# Mutations at the interface of a minibinder against RelE

A valine sits among the lysines and acidic residues of a helix in the addiction module toxin RelE from Eggerthellaceae, forming a small nonpolar patch on a charged face. This face is the target of an 83-residue helical minibinder. Every structure and every effect on binding described here is predicted by computation, not measured.

Target sequence: MSAGNQRFKVRFFNAAAARDYQSLDGSMKKLVDVGLAKLRVRADEIGKPLGGSLASCKELKYRNAGIRVVFRIVDDVVEILEVVEIVAIGRRDKGEVFSKAERRLERGED

Starting binder sequence: GEEDERYERFLDTIAGAMKRIAGHIGEPNGVRLFMDEVRAVAREKGVELSERELRDARAIFRQFAAEAAKSPAALERIKKFFA

Modelled complex:
Amino acid sequence: MSAGNQRFKVRFFNAAAARDYQSLDGSMKKLVDVGLAKLRVRADEIGKPLGGSLASCKELKYRNAGIRVVFRIVDDVVEILEVVEIVAIGRRDKGEVFSKAERRLERGED
Amino acid sequence: GEEDERYERFLDTIAGAMKRIAGHIGEPNGVRLFMDEVRAVAREKGVELSERELRDARAIFRQFAAEAAKSPAALERIKKFFA
Repeated sequence: MSAGNQRFKVRFFNAAAARDYQSLDGSMKKLVDVGLAKLRVRADEIGKPLGGSLASCKELKYRNAGIRVVFRIVDDVVEILEVVEIVAIGRRDKGEVFSKAERRLERGED
Repeated sequence: GEEDERYERFLDTIAGAMKRIAGHIGEPNGVRLFMDEVRAVAREKGVELSERELRDARAIFRQFAAEAAKSPAALERIKKFFA
């Protein structure tokens, strides 16, 4: 049954990106899944553009959960490149958060 | 930022509503019950949802309901996932 407003398909870019998601606890998976459902409806209107080697990508923030999701849109498909849990205390600057997304894009879907 | 907070509050509201009606996802009146709970959760959190956000909430529920409709196993998985 179609939702009527579903405009995008969502997939994980590769197995590593899927494992990022699978490593979350159940309450985080719920929030991420609701977010993915919203992407299926409105991916082109949400998310913050990224720059540099990730200029084709956007991020979604789950600030209270400390989770960020990196995705890109190719035609009608949303590809999830990275799901990361961010622990602010003692961490390096934000630039290093999405290094997995950069490597995954460079290496391809494998 | 304010956009990030609004997005996050929307997702929290939807997840909260899904949890409240998890046992009813497969029922004919499931979408109505869900939307009632979305409004209730939003009121409790002090969140004002736009008409567009309410349409998005309904579309999100329909995605999960459609997945649940594929088989009895799928229904049980979705119920447990949100319970």

The valine is target V34, and binder L11 and I14 on helix 1 pack against it. Binder helix 3 runs along target A37, K38, R40 and R42, while helix 4 reaches target K29, K30 and D33. Each step mutates the baseline, meaning the best design so far, and is compared with it.

## Step 1: E5Y, D56Q and F82W

Binder E5 forms a salt bridge with target R63, D56 forms salt bridges with target K38 and R42, and F82 only grazes target K30 and V34. Mutating all three is predicted to impair binding severely, and the variant has no reliable bound pose. Losing two acids that face basic residues is a plausible cause, although the larger tryptophan may contribute.

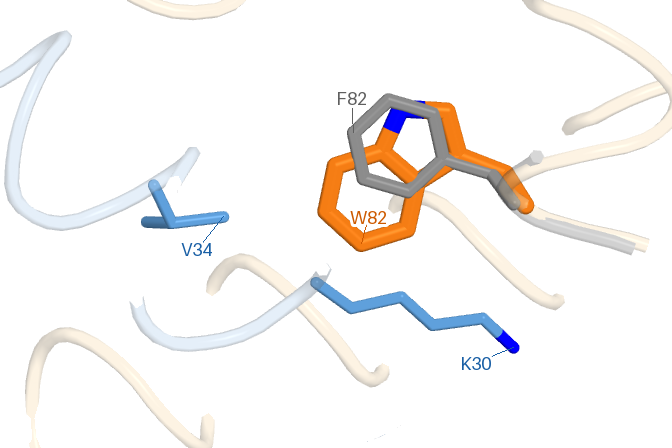
F82W near target K30 and V34, overlaid on the baseline pose, with the old side chain gray, the new one orange and target residues blue. Each close-up shows one of several predicted models, with close polar atoms joined by dashes; the description keeps to bonds found in a majority of the models.

## Step 2: E8S and R52P

Binder E8 hydrogen-bonds to the backbone of target R63 and N64, while R52 pairs with target E45 and lies against the like-charged target R42. The mutations are predicted to impair binding, and the pose is uncertain. Serine may be too short to reach the target loop, and proline may distort helix 3.

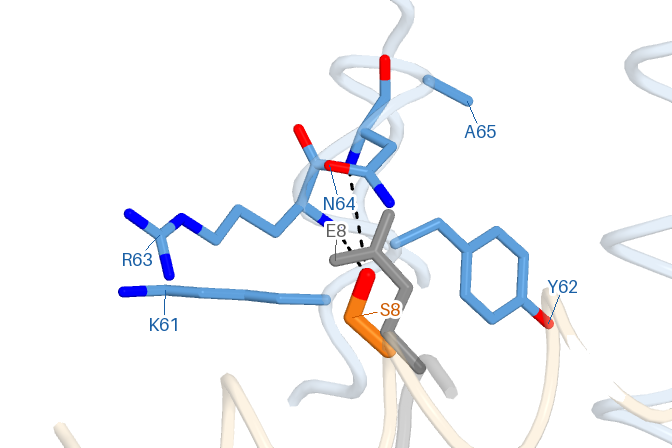
E8S beside the target segment from K61 to A65.

## Step 3: A15I and A66E

Binder A15 lightly touches target L31 and V34, and A66 has no persistent target contact. This pair is predicted to improve binding greatly, and both mutations enter the baseline. I15 now packs against target L31 and V34, whereas E66 merely brushes target S2. The larger aliphatic side chain probably fills space over the nonpolar patch, but its effect is not separated from that of A66E.

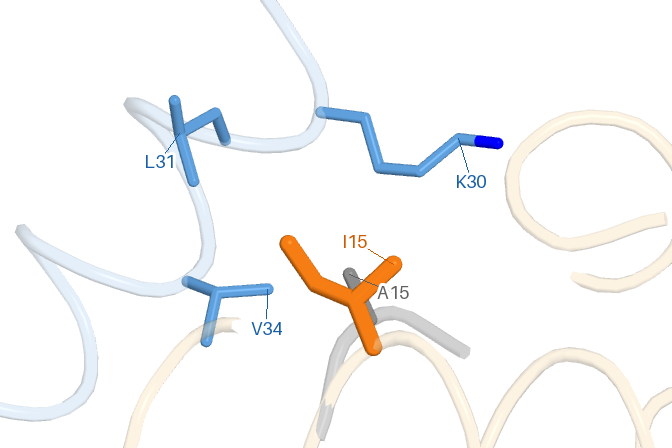
A15I with target K30, L31 and V34.

## Step 4: I14L, E37N and Q63L

Binder I14 rests on target V34, and E37 makes no steady contact. Binder Q63 packs against target Q6, A37 and R40, hydrogen-bonding to R40 and the A37 backbone. Binding is predicted to be strongly impaired, with no dependable pose. Leucine cannot make the glutamine's hydrogen bonds, though the other mutations could also be responsible.

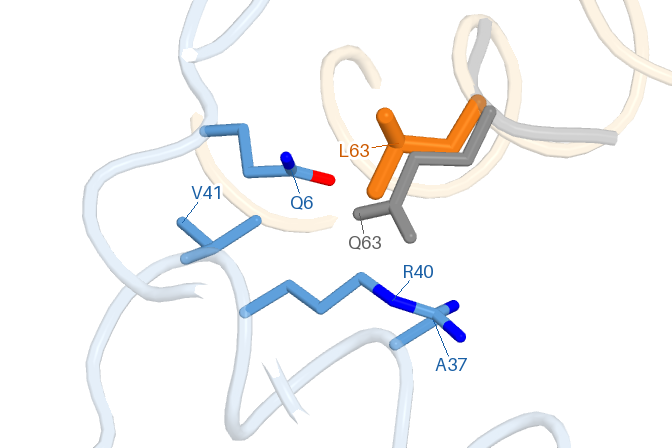
Q63L with target Q6, A37, R40 and V41.

## Step 5: R32K, R52Q and F64Y

Binder R32 has no lasting target contact, R52 pairs with target E45, and F64 covers target D33, V34 and A37. The combination is predicted to impair binding sharply and yields no trustworthy pose. Glutamine gives up the salt bridge, and the tyrosine hydroxyl may be hard to accommodate at a largely nonpolar contact.

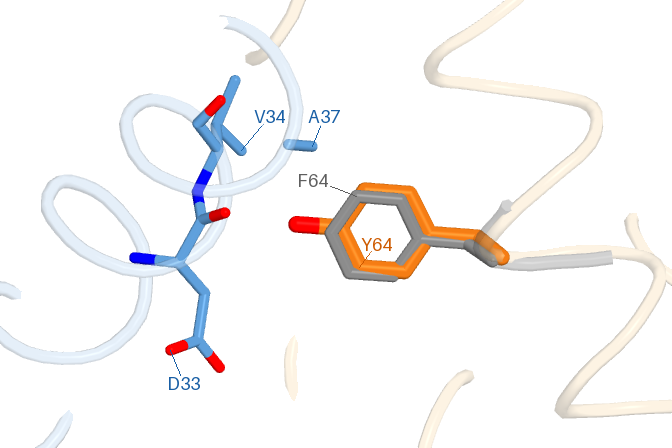
F64Y overlaid on the baseline pose, with target D33, V34 and A37.

## Step 6: R6K and Q63L

Binder R6 makes no steady target contact, while Q63 hydrogen-bonds to target A37 and R40. A large impairment of binding is predicted, and the binder cannot be placed with confidence. Because R6K is conservative, the lost hydrogen bonds are the likelier explanation in this background.

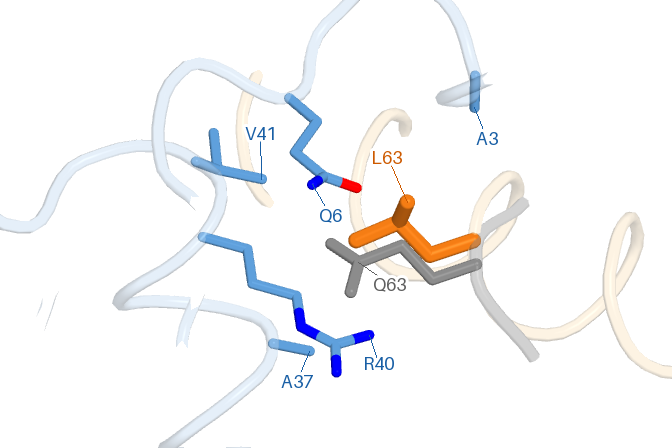
Q63L among target A3, Q6, A37, R40 and V41.

## Step 7: R55K, R62L and Q63L

Binder R55 sits near the like-charged target R42, R62 has no stable target partner, and Q63 contacts target Q6, A37 and R40. Together the mutations are predicted to impair binding heavily. Neither K55 nor L62 engages the target. L63 still packs against target Q6 and R40 but loses the hydrogen bonds and the A37 contact, which may account for part of the decline.

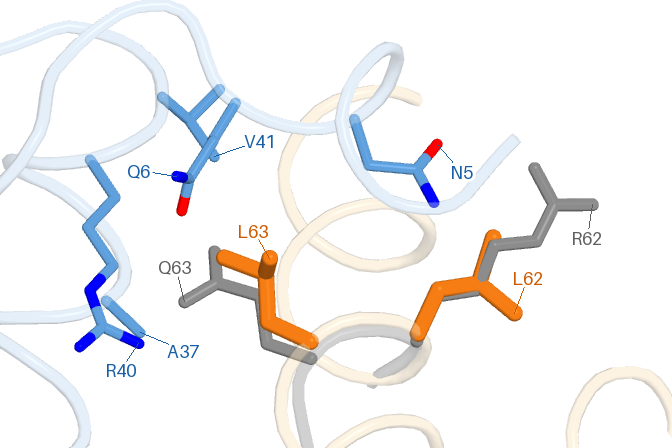
Q63L and R62L with target N5, Q6, A37, R40 and V41.

## Step 8: R52Q and F64Y

Binder R52 bridges to target E45, and F64 lies over target D33, V34 and A37. Replacing both is predicted to impair binding severely, leaving the pose unresolved. The loss in step 5 therefore does not require R32K, but it remains unclear which of these two mutations matters more.

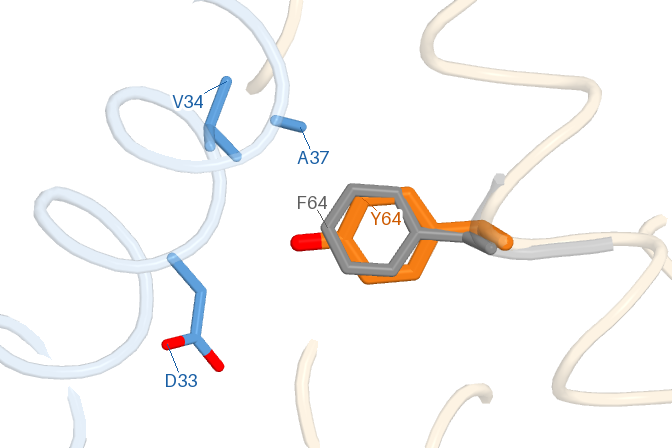
F64Y beside target D33, V34 and A37, laid onto the baseline pose.

## Step 9: E37N and Q63L

Binder E37 lacks a steady target contact, and Q63 hydrogen-bonds to target A37 and R40. The prediction is a strong impairment of binding, with no reliable pose. I14L is thus unnecessary for the loss in step 4. Suspicion falls on the shared Q63L, although it has not been tested alone.

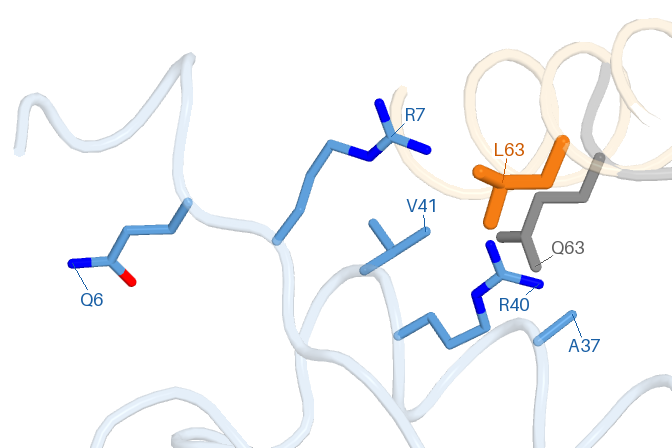
Q63L with target Q6, R7, A37, R40 and V41.

## Step 10: R6K, R52Q and F64Y

Binder R6 has no regular target partner, R52 contacts target R42 and E45, and F64 sits on the target helix around V34. These mutations are predicted to impair binding greatly, and no clear pose emerges. R6K does not rescue the pair from step 8, as is reasonable for a mild change outside the contacts.

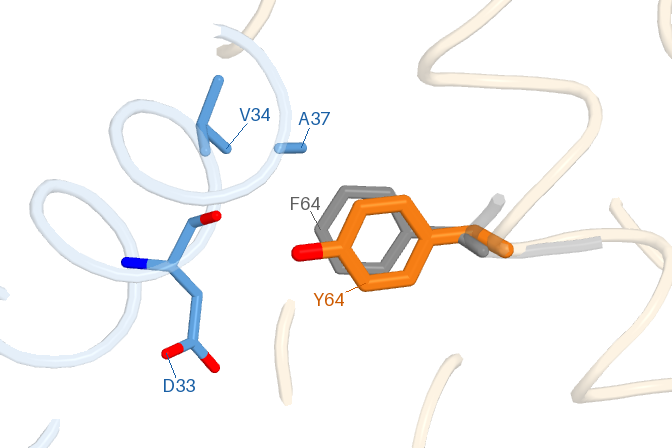
F64Y superimposed on the baseline pose near target D33, V34 and A37.

## Step 11: Y7D, Q63L and A65K

Binder Y7 packs against target L60 and hydrogen-bonds to target Y62. Binder Q63 contacts target Q6, A37 and R40, and A65 has no persistent contact. The set is predicted to improve binding, and all three mutations join the baseline.

D7 forms a salt bridge with target K38, L63 keeps the glutamine's packing partners, and K65 stays free of the target. Elsewhere, binder E8 gains a hydrogen bond to the backbone of target A65, I15 reaches target K30, and A59 meets target V41. The salt bridges from binder D4 to target K61 and from binder D56 to target K38 disappear, as does the packing of E8 against target R63.

These scattered changes suggest that the binder settles a little differently, perhaps drawn by the new charge pair. Q63L, so far seen only in much poorer variants, is tolerated in this company, though that does not show it helps.

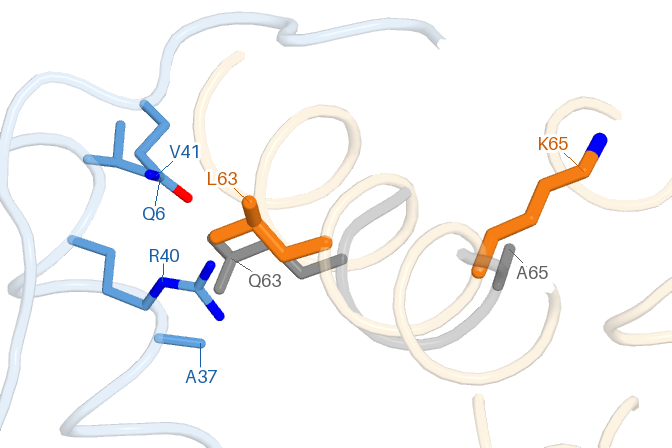
Q63L and A65K with target Q6, A37, R40 and V41.

## Step 12: E8Q, I15W and R52W

Binder E8 hydrogen-bonds to the backbone of target R63, N64 and A65, I15 packs against target K30, L31 and V34, and R52 pairs with target E45. Binding is predicted to be severely impaired, and the pose is uncertain. A neutral amide may hold the loop less well than a carboxylate, and either tryptophan may be too bulky.

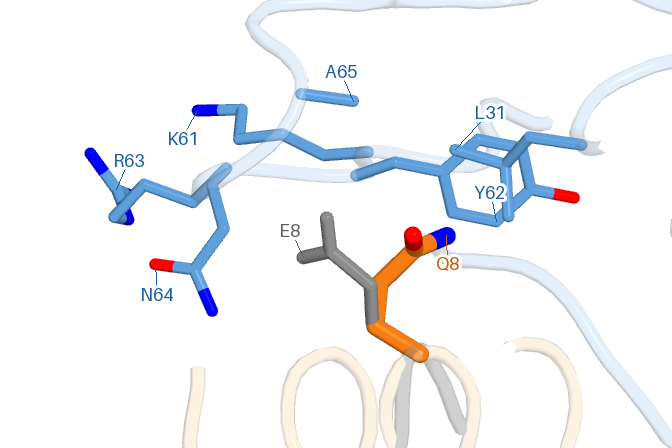
E8Q overlaid on the baseline pose, with target L31 and K61 through A65.

## Step 13: D7Y, E8L and I60F

Binder D7 pairs with target K38, E8 holds the target loop backbone, and I60 lies against target A37 and K38. The mutations are predicted to impair binding sharply, with no dependable placement. Removing both acids probably costs helix 1 its polar anchors, and phenylalanine may crowd the target helix.

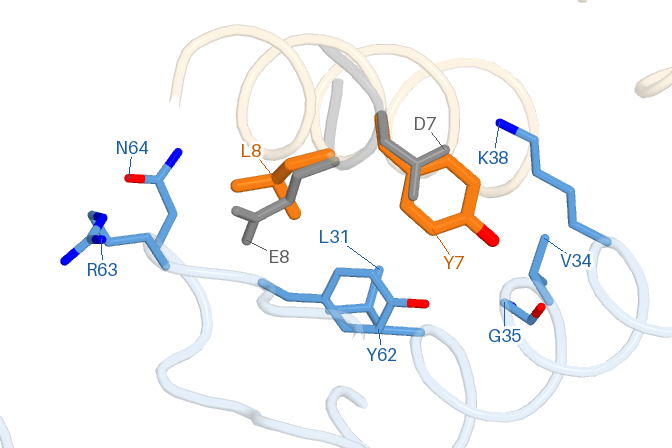
E8L and D7Y laid onto the baseline pose, near target L31, V34, K38, Y62, R63 and N64.

## Step 14: D4R, E8V and F81W

Binder D4 only skims target K61, E8 bonds to the target loop, and F81 packs against target K29, K30 and D33. This set is predicted to impair binding heavily and gives no reliable pose. Valine cannot make the side-chain hydrogen bonds, arginine brings positive charge near target K61, and tryptophan may fit poorly, so any of the three could contribute.

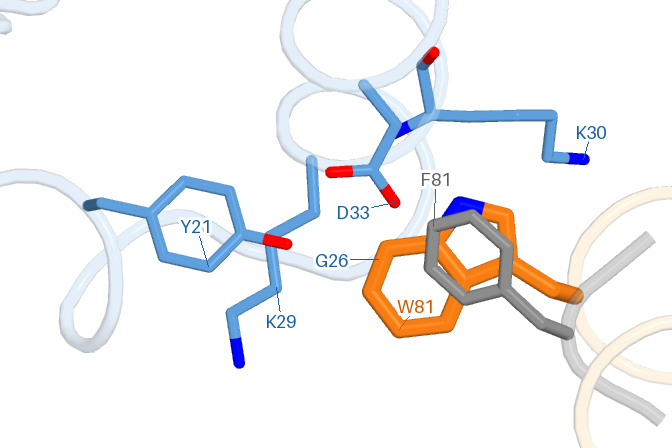
F81W with target Y21, G26, K29, K30 and D33.

## Step 15: I14Y and A59Y

Binder I14 contacts target V34, and A59 contacts target N5 and V41. Introducing both tyrosines is predicted to impair binding strongly. Each retains its predecessor's contacts, Y59 adds target Q6, and the binder F81 backbone gains a hydrogen bond to target K30. However, binder L63 and F64 both lose target A37, suggesting that the added bulk props helix 3 away from the surface.

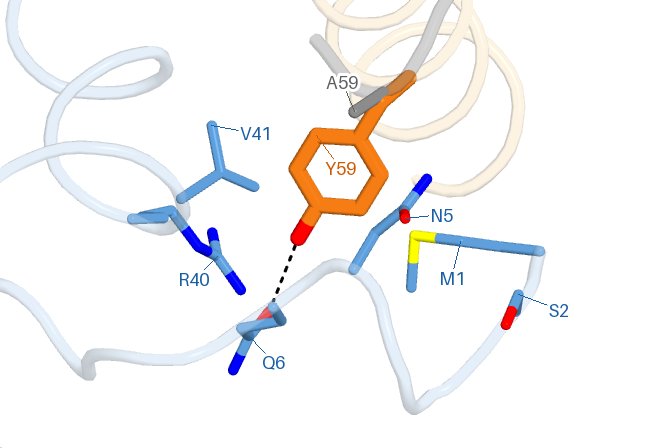
A59Y with target M1, S2, N5, Q6, R40 and V41.

## Step 16: D56M and F81A

Binder D56 forms a salt bridge with target R42, and F81 rests on target K29, K30 and D33. A large impairment of binding is predicted, and the pose is unresolved. Methionine removes a complementary charge and alanine removes a broad packing surface, which probably weakens both ends of the interface.

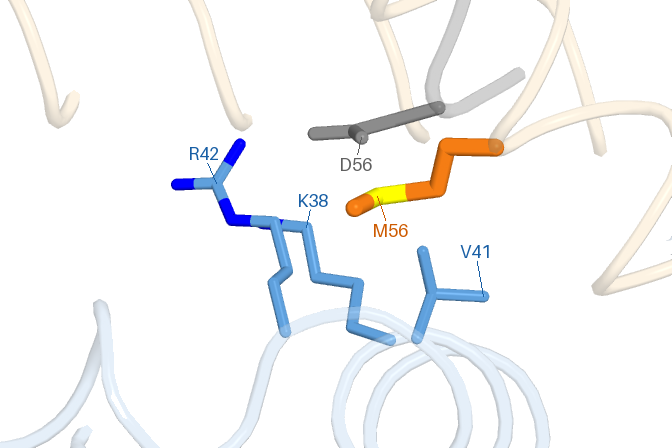
D56M with target K38, V41 and R42.

## Step 17: F10L, R62L and F82Y

Binder F10 packs against target K38, R62 has no steady contact, and F82 now rests on target V34. The mutations are predicted to improve binding, and all three are kept.

L10 only grazes target K38, and L62 remains out of contact. Y82 packs against target K30 and V34 and hydrogen-bonds to target D33. Binder D56 also regains its salt bridge with target K38, and I60 reaches target V34. Tyrosine plausibly suits the polar rim of the patch, and the smaller L10 may free target K38 to pair with D56, but neither effect is isolated.

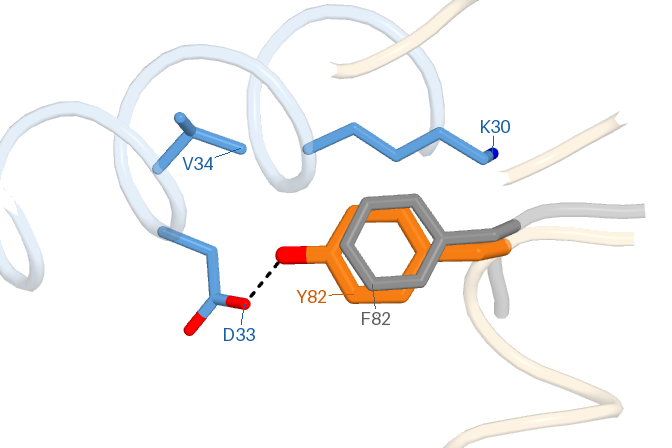
F82Y with target K30, D33 and V34.

## The resulting design

The best design is that of step 17, carrying Y7D, F10L, A15I, R62L, Q63L, A65K, A66E and F82Y. It is predicted to bind far better than the starting design, and its interface is modelled with confidence.

Final binder sequence: GEEDERDERLLDTIIGAMKRIAGHIGEPNGVRLFMDEVRAVAREKGVELSERELRDARAIFLLFKEEAAKSPAALERIKKFYA

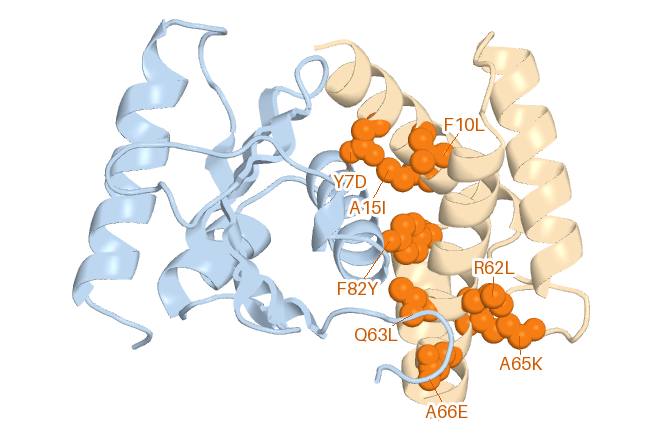
The whole final complex, with the target pale blue, the binder pale orange and side chains that differ from the start shown as orange spheres.

## What this target wants from a binder

The predictions favor close nonpolar packing over target L31, V34 and A37, supplied by aliphatic residues at binder positions 11, 14, 15 and 60 and phenylalanine at 64. At the rim they favor aromatic rings, with binder F81 lying along target K29 and K30 and Y82 offering a hydroxyl to target D33. A small residue at binder position 59 fits against target V41.

Around this core, the predictions favor acids: binder D7 for target K38, D56 for target K38 and R42, and E8 for the backbone of target R63 to A65. Every variant that replaces binder E8, R52 or D56 fares worse, although each carries other mutations too. With the same caution, the predictions argue against tyrosine at binder positions 14, 59 and 64, tryptophan at 15, phenylalanine at 60, and alanine or tryptophan at 81. Leucine at binder position 63 is accepted only alongside D7 and K65, so in other backgrounds the predictions favor keeping the glutamine and its hydrogen bonds.